# An antibody Fv against Immunity protein 50

The target was Immunity protein 50 from Streptomyces: MQIKCETWVPSHETRMLDLADIPLVYRDAKESASPTFTWNDLGDEVLIVVVGDDYSTVTLMREDTFYNLAISDSVDMREIQVSGDIAMWPEGQVLPRELGLEVLLRVPDVESLVREYRWEEQ

The starting Fv, with each chain numbered sequentially, was: VH: EVQLVESGGGLVQPGGSLRLSCAASGFTISMGSMHWVRQAPGKGLEWVASIKAASGYTSYADSVKGRFTISADTSKNTAYLQMNSLRAEDTAVYYCARGNGRGPPSYLIFTYWGQGTLVTVSS VL: DIQMTQSPSSLSASVGDRVTITCRASQSIGGFLAWYQQKPGKAPKLLIYSVKKLQSGVPSRFSGSRSGTDFTLTISSLQPEDFATYYCQQGDLSTGIFTFGQGTKVEIK

The predicted pose of the binder on its target:
């Protein structure tokens, strides 16, 4: 099973990583490169993790619906980097950096992710 | 209110060049992606090019690679399409388009559209 | 290279009919599929994104669904204002490459 790691700055680069490699690559990732980790990007269930220097975001697609992992109800908006873009993101869905890694390491067990975490439809 | 206004279309001979502009208001183009989509007379929609203004990442349809260049000037809040080596098949209405500025899937869709500018390539 | 094959290329229907338009992807594209409506002389208008989510202001008679690589736009009760051409569109998350279907022209009898 492999996870796609993309960086977008200074140029778009793609690596396919085995699960064992993920903790090191994730923890070394720099917001300045706009790193994104994607599991199963063309499948029926997709997990997308965006990594900043002190934050992460997690998006899950299943049954053709996109959900963001939420840790609060705050709808105040915050600017973050997403795949080489700047995007506005609800603060309640901007996560601690290490939470993104914890969730990413749980693939392909989507059922436990759905059960354990709070998900807000996009 | 988000608005996109294209300009710069016109009549040009084959082999010629033309630059299209897309002036944006109601949002900052450094947030999200800008796109060009064209439609030849009586034909369907064809995506042409995209730019992620923050990173400078660009992508192009195979039909225009090497001939067209998309760019952005964030100080003018304007995207551009430089079209070189124009061919008759480039004749189309060119639309500027944008997503809603959030992450996937929102930047993979065209939420806002301009009204288009006509480019005619004819001798 | 992802191709989006749309069918039928045109259809005629009466007010009140259920209309179904199909878009088939040449390979798996996940949930990155949108539908647009375009009336003559106008820019396209986003109807549905993420396979089935209605854009704000779009009437509930429009719906989207998916079976594998086959995507369907349904108009449950066709109205006179639904005369238009409809396009599906996919976007590739990694490459930033986008592909439209060829379009389906819907004519009201």

All structures and outcomes here came from computational prediction rather than measurement, and real binding may differ.

## The heavy-chain loops

Let us begin with a mutant carrying four heavy changes: alanine 53 to proline, asparagine 100 to aspartate, arginine 102 to leucine and proline 104 to phenylalanine. In CDR-H2, Ala53 had grazed target Asp85. In CDR-H3, Asn100 had no steady contact, Arg102 brushed target Met88 and Pro90, and Pro104 rested on target Ile48. The prediction came out better than for the starting design, making this mutant the incumbent.

Phe104 reached target Ile48, Val50, Thr59, Val82 and Trp89, and its backbone hydrogen-bonded to Gln122. The other three made little or no contact. An aromatic ring filling a largely hydrophobic patch was a plausible reason, though no change was tested alone.

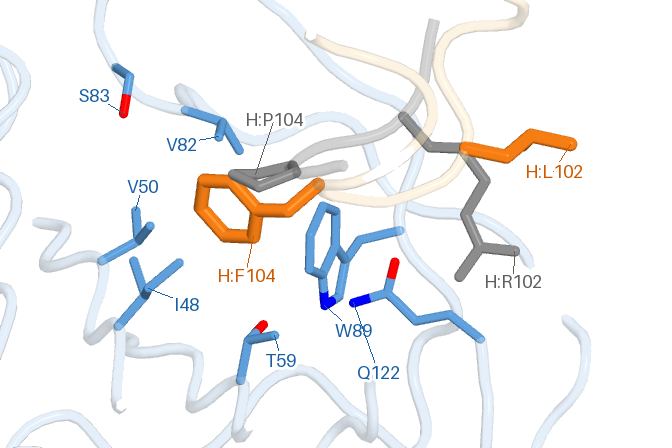
Heavy proline 104 to phenylalanine and arginine 102 to leucine near target Ile48, Val82 and Trp89, with old side chains gray, new ones orange and target residues blue. Throughout, dashed lines are the polar contacts of just the one model drawn; the text goes by what most predictions agree on, which may be fewer bonds.

Next came heavy serine 55 to arginine. This CDR-H2 serine had sat against target Gly84, hydrogen-bonding to its backbone through both main chain and side chain. With arginine in place, the binder was predicted to bind far more loosely. The new residue could not be placed reliably; presumably a long, charged side chain did not suit so close an approach.

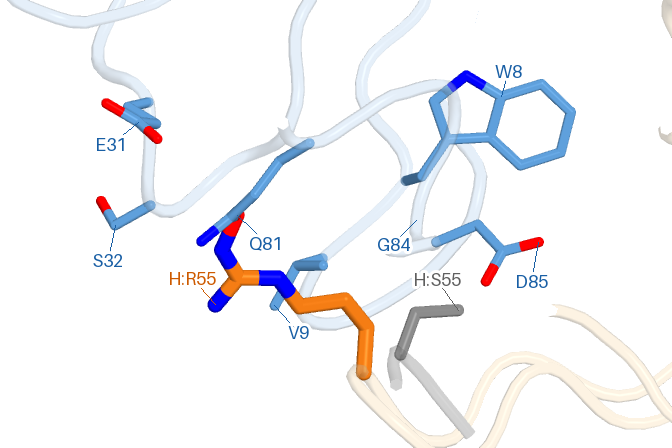
Heavy serine 55 to arginine, with target Trp8, Val9 and Gly84.

## Light CDR1 and the strand around target Asp85

We then had heavy glycine 32 to histidine and tyrosine 107 to asparagine, with light serine 28 to phenylalanine and glycine 30 to leucine. Heavy Gly32 had shared a backbone hydrogen bond with target Ile86, and Tyr107 lay against Asp85. Light Ser28 bonded to the backbone of target Leu42, which Gly30 skimmed. When these changes were modeled, the complex was greatly destabilized.

Light Phe28 found target Leu42 and Gly43, and Leu30 found Asp41 and Val46. But both new heavy residues only grazed target Asp85, and heavy Ser33 and Lys52 lost their bonds to it. The added packing apparently could not repay the lost polar contacts.

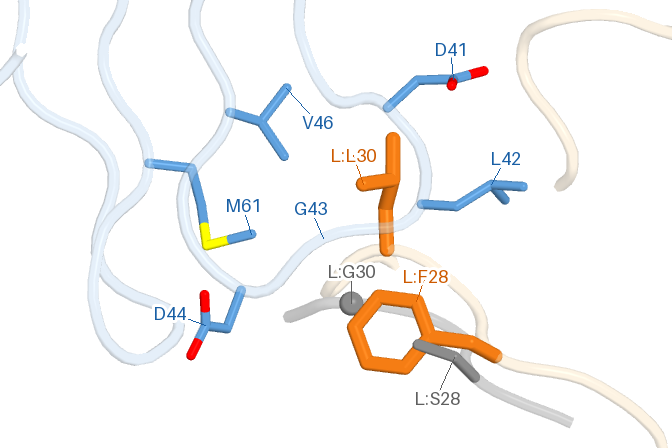
Light glycine 30 to leucine and serine 28 to phenylalanine, with target Asp41, Leu42, Gly43 and Val46.

Another mutant combined heavy serine 33 to arginine and glycine 101 to valine with light serine 28 to asparagine and glycine 30 to arginine. Heavy Ser33 had hydrogen-bonded to target Asp85 and Gly101 brushed Ala87 and Met88, while the light pair sat by target Leu42. Introduced together, these changes left predicted binding about the same, and the incumbent stayed.

Heavy Arg33 formed a salt bridge with target Asp85, Val101 engaged Met88, light Arg30 paired with Asp41, and Asn28 kept the bond to Leu42. However, heavy Lys52 lost its own bridge to Asp85, so gains and losses may have canceled.

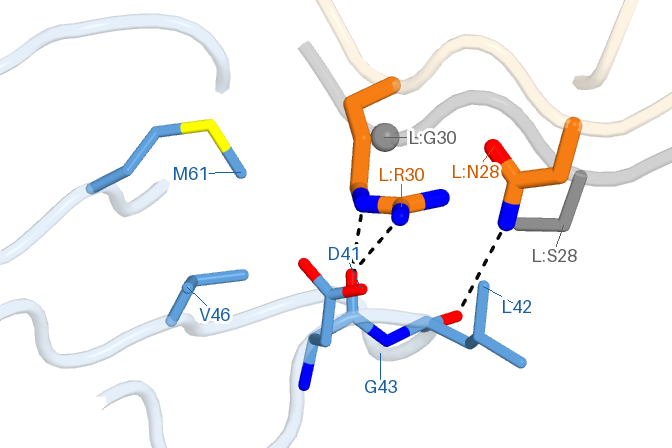
Light glycine 30 to arginine and serine 28 to asparagine, with target Asp41, Leu42 and Met61.

## Heavy CDR2 and CDR3, with their light-chain neighbors

Now consider heavy tyrosine 57 to threonine with light glycine 31 to alanine. The tyrosine had lain against target Trp8 and His12, and the glycine lightly touched Met61, Asp64 and Phe66. Predicted binding went down relative to the incumbent. Light Ala31 packed against those same three residues. Heavy Thr57 still met target Trp8 and bonded to its backbone, but no longer reached His12, and heavy Lys52 left Trp8. Threonine may have been too short to cover this aromatic pair.

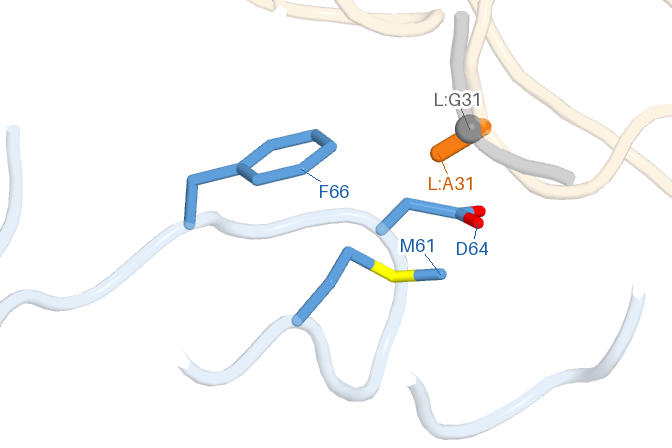
Light glycine 31 to alanine, with target Met61, Asp64 and Phe66.

The following mutant changed heavy serine 55 to glycine, glycine 103 to phenylalanine and proline 105 to leucine, plus light serine 94 to arginine. Heavy Ser55 had held target Gly84, Gly103 skimmed Trp89 and Gln122, and Pro105 rested on Phe66. Light Ser94 hydrogen-bonded to target Lys4 and Glu6. The prediction was far worse than the incumbent's.

Heavy Phe103 packed against target Gln122, but the other three new residues kept only faint contact or none. A few hydrogen bonds appeared elsewhere, while heavy Gly32 lost its bond to target Ile86 and Lys52 its salt bridge. Several anchors had gone together, so no single change could be blamed.

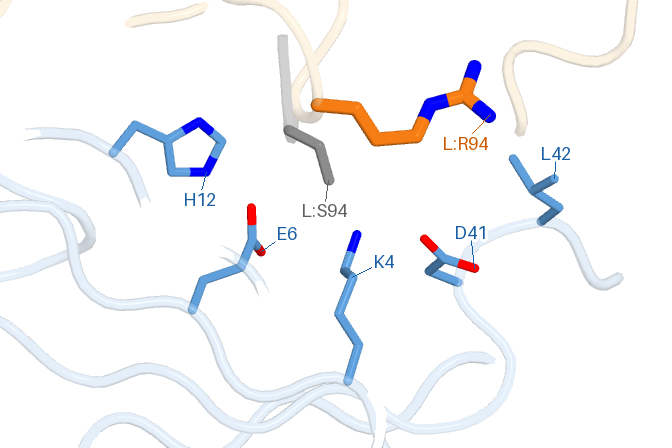
Light serine 94 to arginine, with target Lys4, Glu6, His12 and Leu42.

Heavy serine 55 to histidine then came alone, again replacing the partner of target Gly84. This variant was expected to bind much more loosely. Histidine packed against target Val9 and Gly84 and bonded to Gln81, but the Gly84 hydrogen bonds vanished, and heavy Ala54 and Tyr107 came away from Asp85. Taken with arginine and glycine, this suggested that the position needed both serine's small size and its hydroxyl.

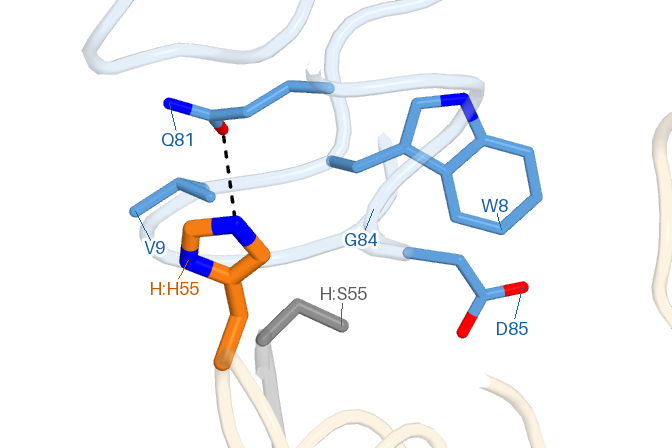
Heavy serine 55 to histidine, with target Val9, Gln81 and Gly84.

Heavy glycine 103 to alanine added one methyl group where CDR-H3 had skimmed target Trp89 and Gln122. In the model, the complex was destabilized. Alanine made no steady contact, and heavy Tyr107 lost its packing on target Asp85. Since phenylalanine here had also been part of a poorer mutant, the loop may have needed glycine's backbone freedom.

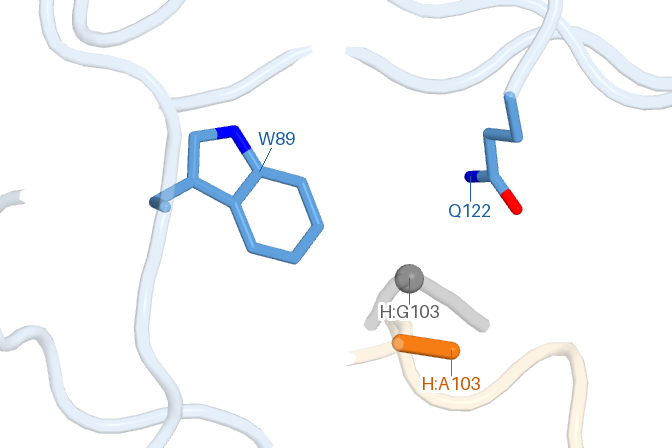
Heavy glycine 103 to alanine, with target Trp89 and Gln122.

## Around target Asp64 and Phe66

Here heavy serine 30 to aspartate joined light phenylalanine 32 to methionine, serine 50 to aspartate and lysine 52 to arginine. Heavy Ser30 had grazed target Ile86. Light Phe32 and Ser50 lay against target Phe66, while light Lys52 touched Asp64 and bonded to the Glu63 backbone. These changes had little effect on predicted binding and were not kept.

Light Met32 and Asp50 both stayed on target Phe66, and Arg52 formed a salt bridge with Asp64. Heavy Asp30 remained peripheral, while heavy Gly32 shifted its bond from target Ile86 to Asp85 and Ser33 lost its own. It looked like an even trade.

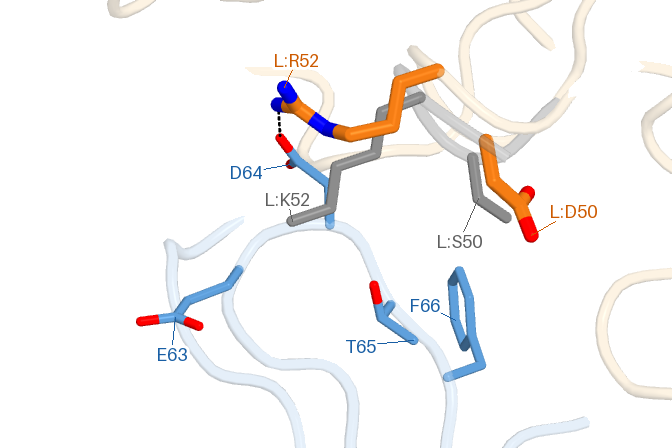
Light lysine 52 to arginine and serine 50 to aspartate, with target Glu63, Asp64 and Phe66.

With heavy proline 105 to threonine, another residue resting on target Phe66 was replaced. Predicted binding was flat, and the incumbent stood. Threonine, similarly compact, kept that contact. Heavy Lys52 lost its salt bridge to target Asp85 at no evident cost, suggesting that the bridge was dispensable.

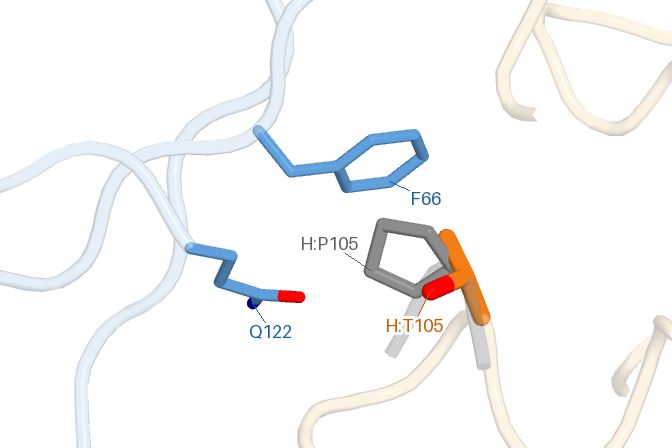
Heavy proline 105 to threonine, with target Phe66 and Gln122.

## Along the target from Glu79 to Met88

Heavy isoleucine 29 to tyrosine altered a CDR-H1 residue that had no steady target contact. The prediction was better, and this became the incumbent. Tyr29 packed against target Met88, heavy Ser30 gained hydrogen bonds to Glu79, and Ser33 added a backbone bond to Asp85, while heavy Met31 gave up its packing. Aromatic rings pair well with methionine, and the loop seemed to have resettled around that contact.

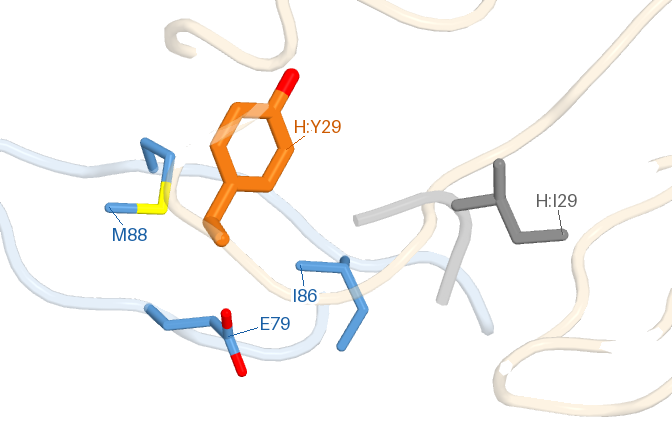
Heavy isoleucine 29 to tyrosine, with target Glu79, Ile86 and Met88 and the old binder laid onto the new pose.

Onto that went heavy tyrosine 57 to arginine, leucine 102 to isoleucine and tyrosine 107 to phenylalanine, plus light leucine 93 to methionine. Heavy Tyr57 had covered target Trp8 and His12, Leu102 grazed Met77 and Met88, and Tyr107 lay against Ser83 and Asp85. Light Leu93 brushed target Trp8 and Ser83. The variant was expected to bind much as before and was set aside.

Heavy Arg57 still spanned both aromatics, as threonine had not. Heavy Ile102 met target Met77, Phe107 met Val82, Asp85 and Ala87, and light Met93 met Ser83, though heavy Phe104 lost its bond to Gln122. Side chains of similar reach probably did similar jobs.

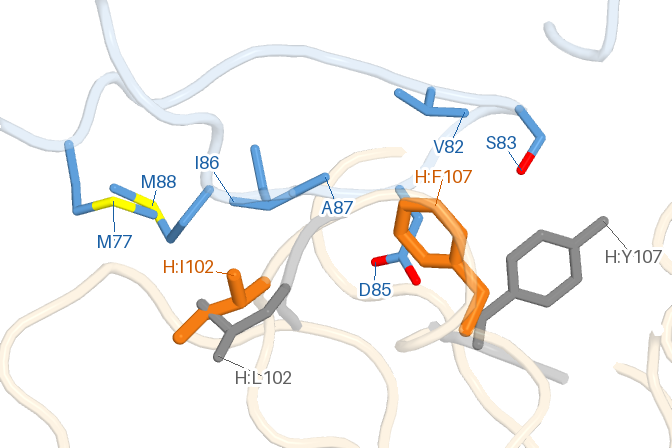
Heavy tyrosine 107 to phenylalanine and leucine 102 to isoleucine, with target Met77, Val82, Asp85 and Ala87.

Heavy alanine 54 to serine put a hydroxyl on a residue that had packed against target Asp85 and Ile86. The modeled complex was essentially unaffected, so alanine stayed. Serine kept the Ile86 contact and bonded to target Gln81 and the Gly84 backbone, perhaps merely replacing bonds to water.

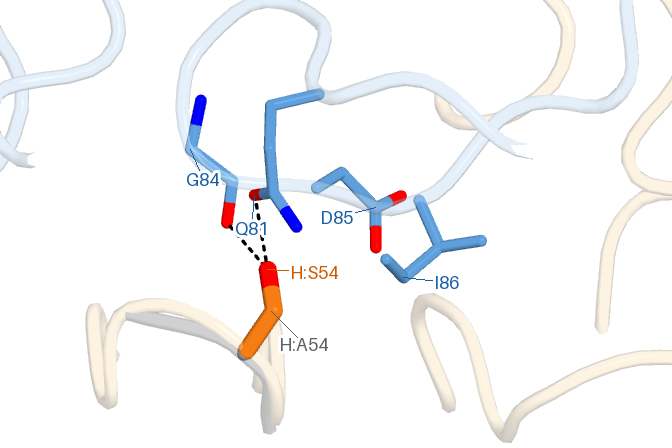
Heavy alanine 54 to serine, with target Gln81, Gly84 and Ile86.

We turn to heavy glycine 32 to proline with heavy isoleucine 109 to alanine. By this point Gly32 only grazed target Asp85 and Ile86, and Ile109 had no steady contact. The pair improved predicted binding and became the incumbent.

Neither new residue made any more contact. Elsewhere, heavy Phe104 gained target Thr59, Pro105 gained Gln122 and Tyr107 bonded to Asp85, while Phe104 lost its Gln122 bond and light Lys53 its bridge to Glu121. The effect was probably indirect, perhaps through loop shape, and could not be assigned to either change.

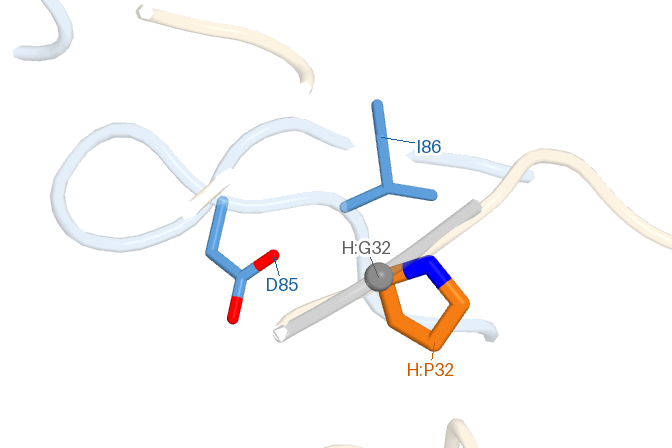
Heavy glycine 32 to proline, with target Asp85 and Ile86.

Then came heavy serine 33 to arginine, serine 55 to histidine and glycine 101 to isoleucine, with light isoleucine 29 to asparagine. The three heavy residues had hydrogen-bonded to target Asp85, Gly84 and Met88 respectively, and light Ile29 brushed Leu42. Predicted binding fell below the incumbent's.

Heavy Arg33 bridged to target Asp85 and Ile101 added packing on Met88, but His55 again traded the Gly84 bonds for one to Gln81. Light Asn29 made no steady contact, and backbone bonds from heavy Gly103 to target Met88 and light Ser94 to Trp8 disappeared. Given its solo result, histidine was the likeliest cause.

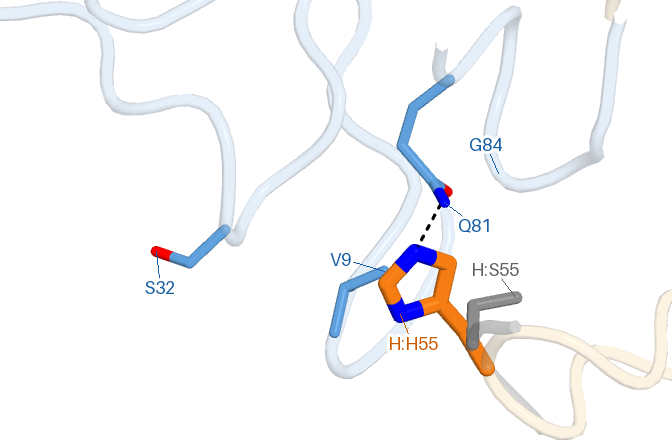
Heavy serine 55 to histidine, with target Val9, Gln81 and Gly84.

Heavy tyrosine 29 to tryptophan enlarged the ring on target Met88. The prediction was equivalent, so tyrosine remained. Tryptophan kept Met88 and also reached target Glu79, suggesting that either ring sufficed.

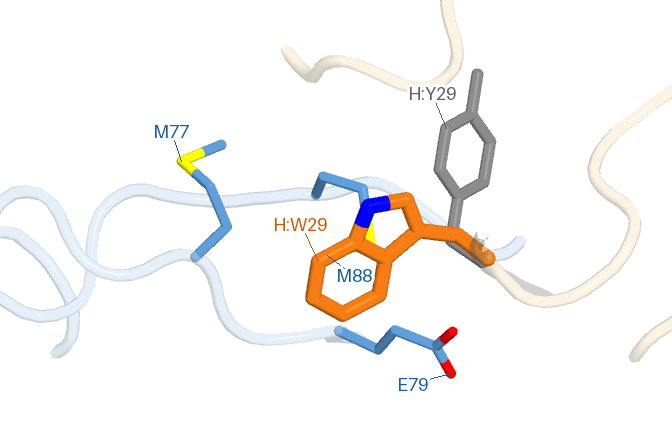
Heavy tyrosine 29 to tryptophan, with target Met77, Glu79 and Met88.

## What this target wanted

The best design carried heavy Tyr29, Pro32, Pro53, Asp100, Leu102, Phe104 and Ala109, with the light chain unchanged. It had a confidently modeled interface and was predicted to be far better than the start.

Its sequence was: VH: EVQLVESGGGLVQPGGSLRLSCAASGFTYSMPSMHWVRQAPGKGLEWVASIKPASGYTSYADSVKGRFTISADTSKNTAYLQMNSLRAEDTAVYYCARGDGLGFPSYLAFTYWGQGTLVTVSS VL: DIQMTQSPSSLSASVGDRVTITCRASQSIGGFLAWYQQKPGKAPKLLIYSVKKLQSGVPSRFSGSRSGTDFTLTISSLQPEDFATYYCQQGDLSTGIFTFGQGTKVEIK

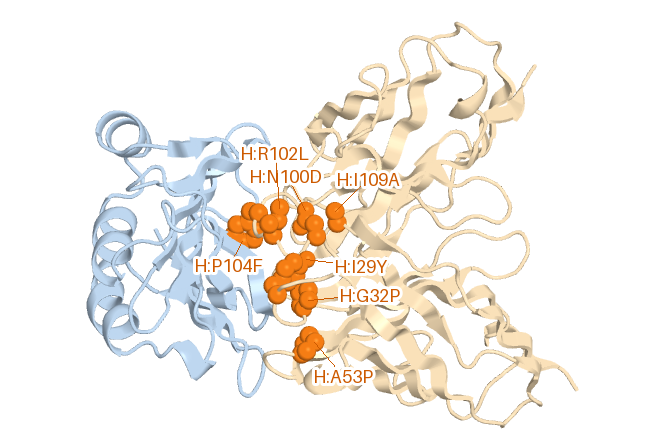
The whole final complex, with the target pale blue, the binder pale orange and side chains that differ from the start as orange spheres.

The predictions favored hydrogen bonds along the target from Gly84 to Met88: heavy Ser55 to Gly84, Ser33 and Tyr107 to Asp85, and the backbones of Gly101 and Gly103 to Met88. Alongside these, they favored an aromatic at heavy 29 against target Met88 and, less certainly, phenylalanine at heavy 104 among target Ile48, Val82 and Trp89. Heavy 57 seemed to need enough reach for target Trp8 and His12, and heavy 105 something compact against Phe66. The light chain supported the interface through Phe32 on target Phe66, Lys52 and Arg66 at Asp64, and Ser94 at Lys4 and Glu6.

The predictions argued against replacing heavy Ser55 or putting a side chain on heavy Gly103, and mutants with new salt bridges never came out ahead. Above all, they favored adding hydrophobic contact while preserving the close fit to the target's backbone.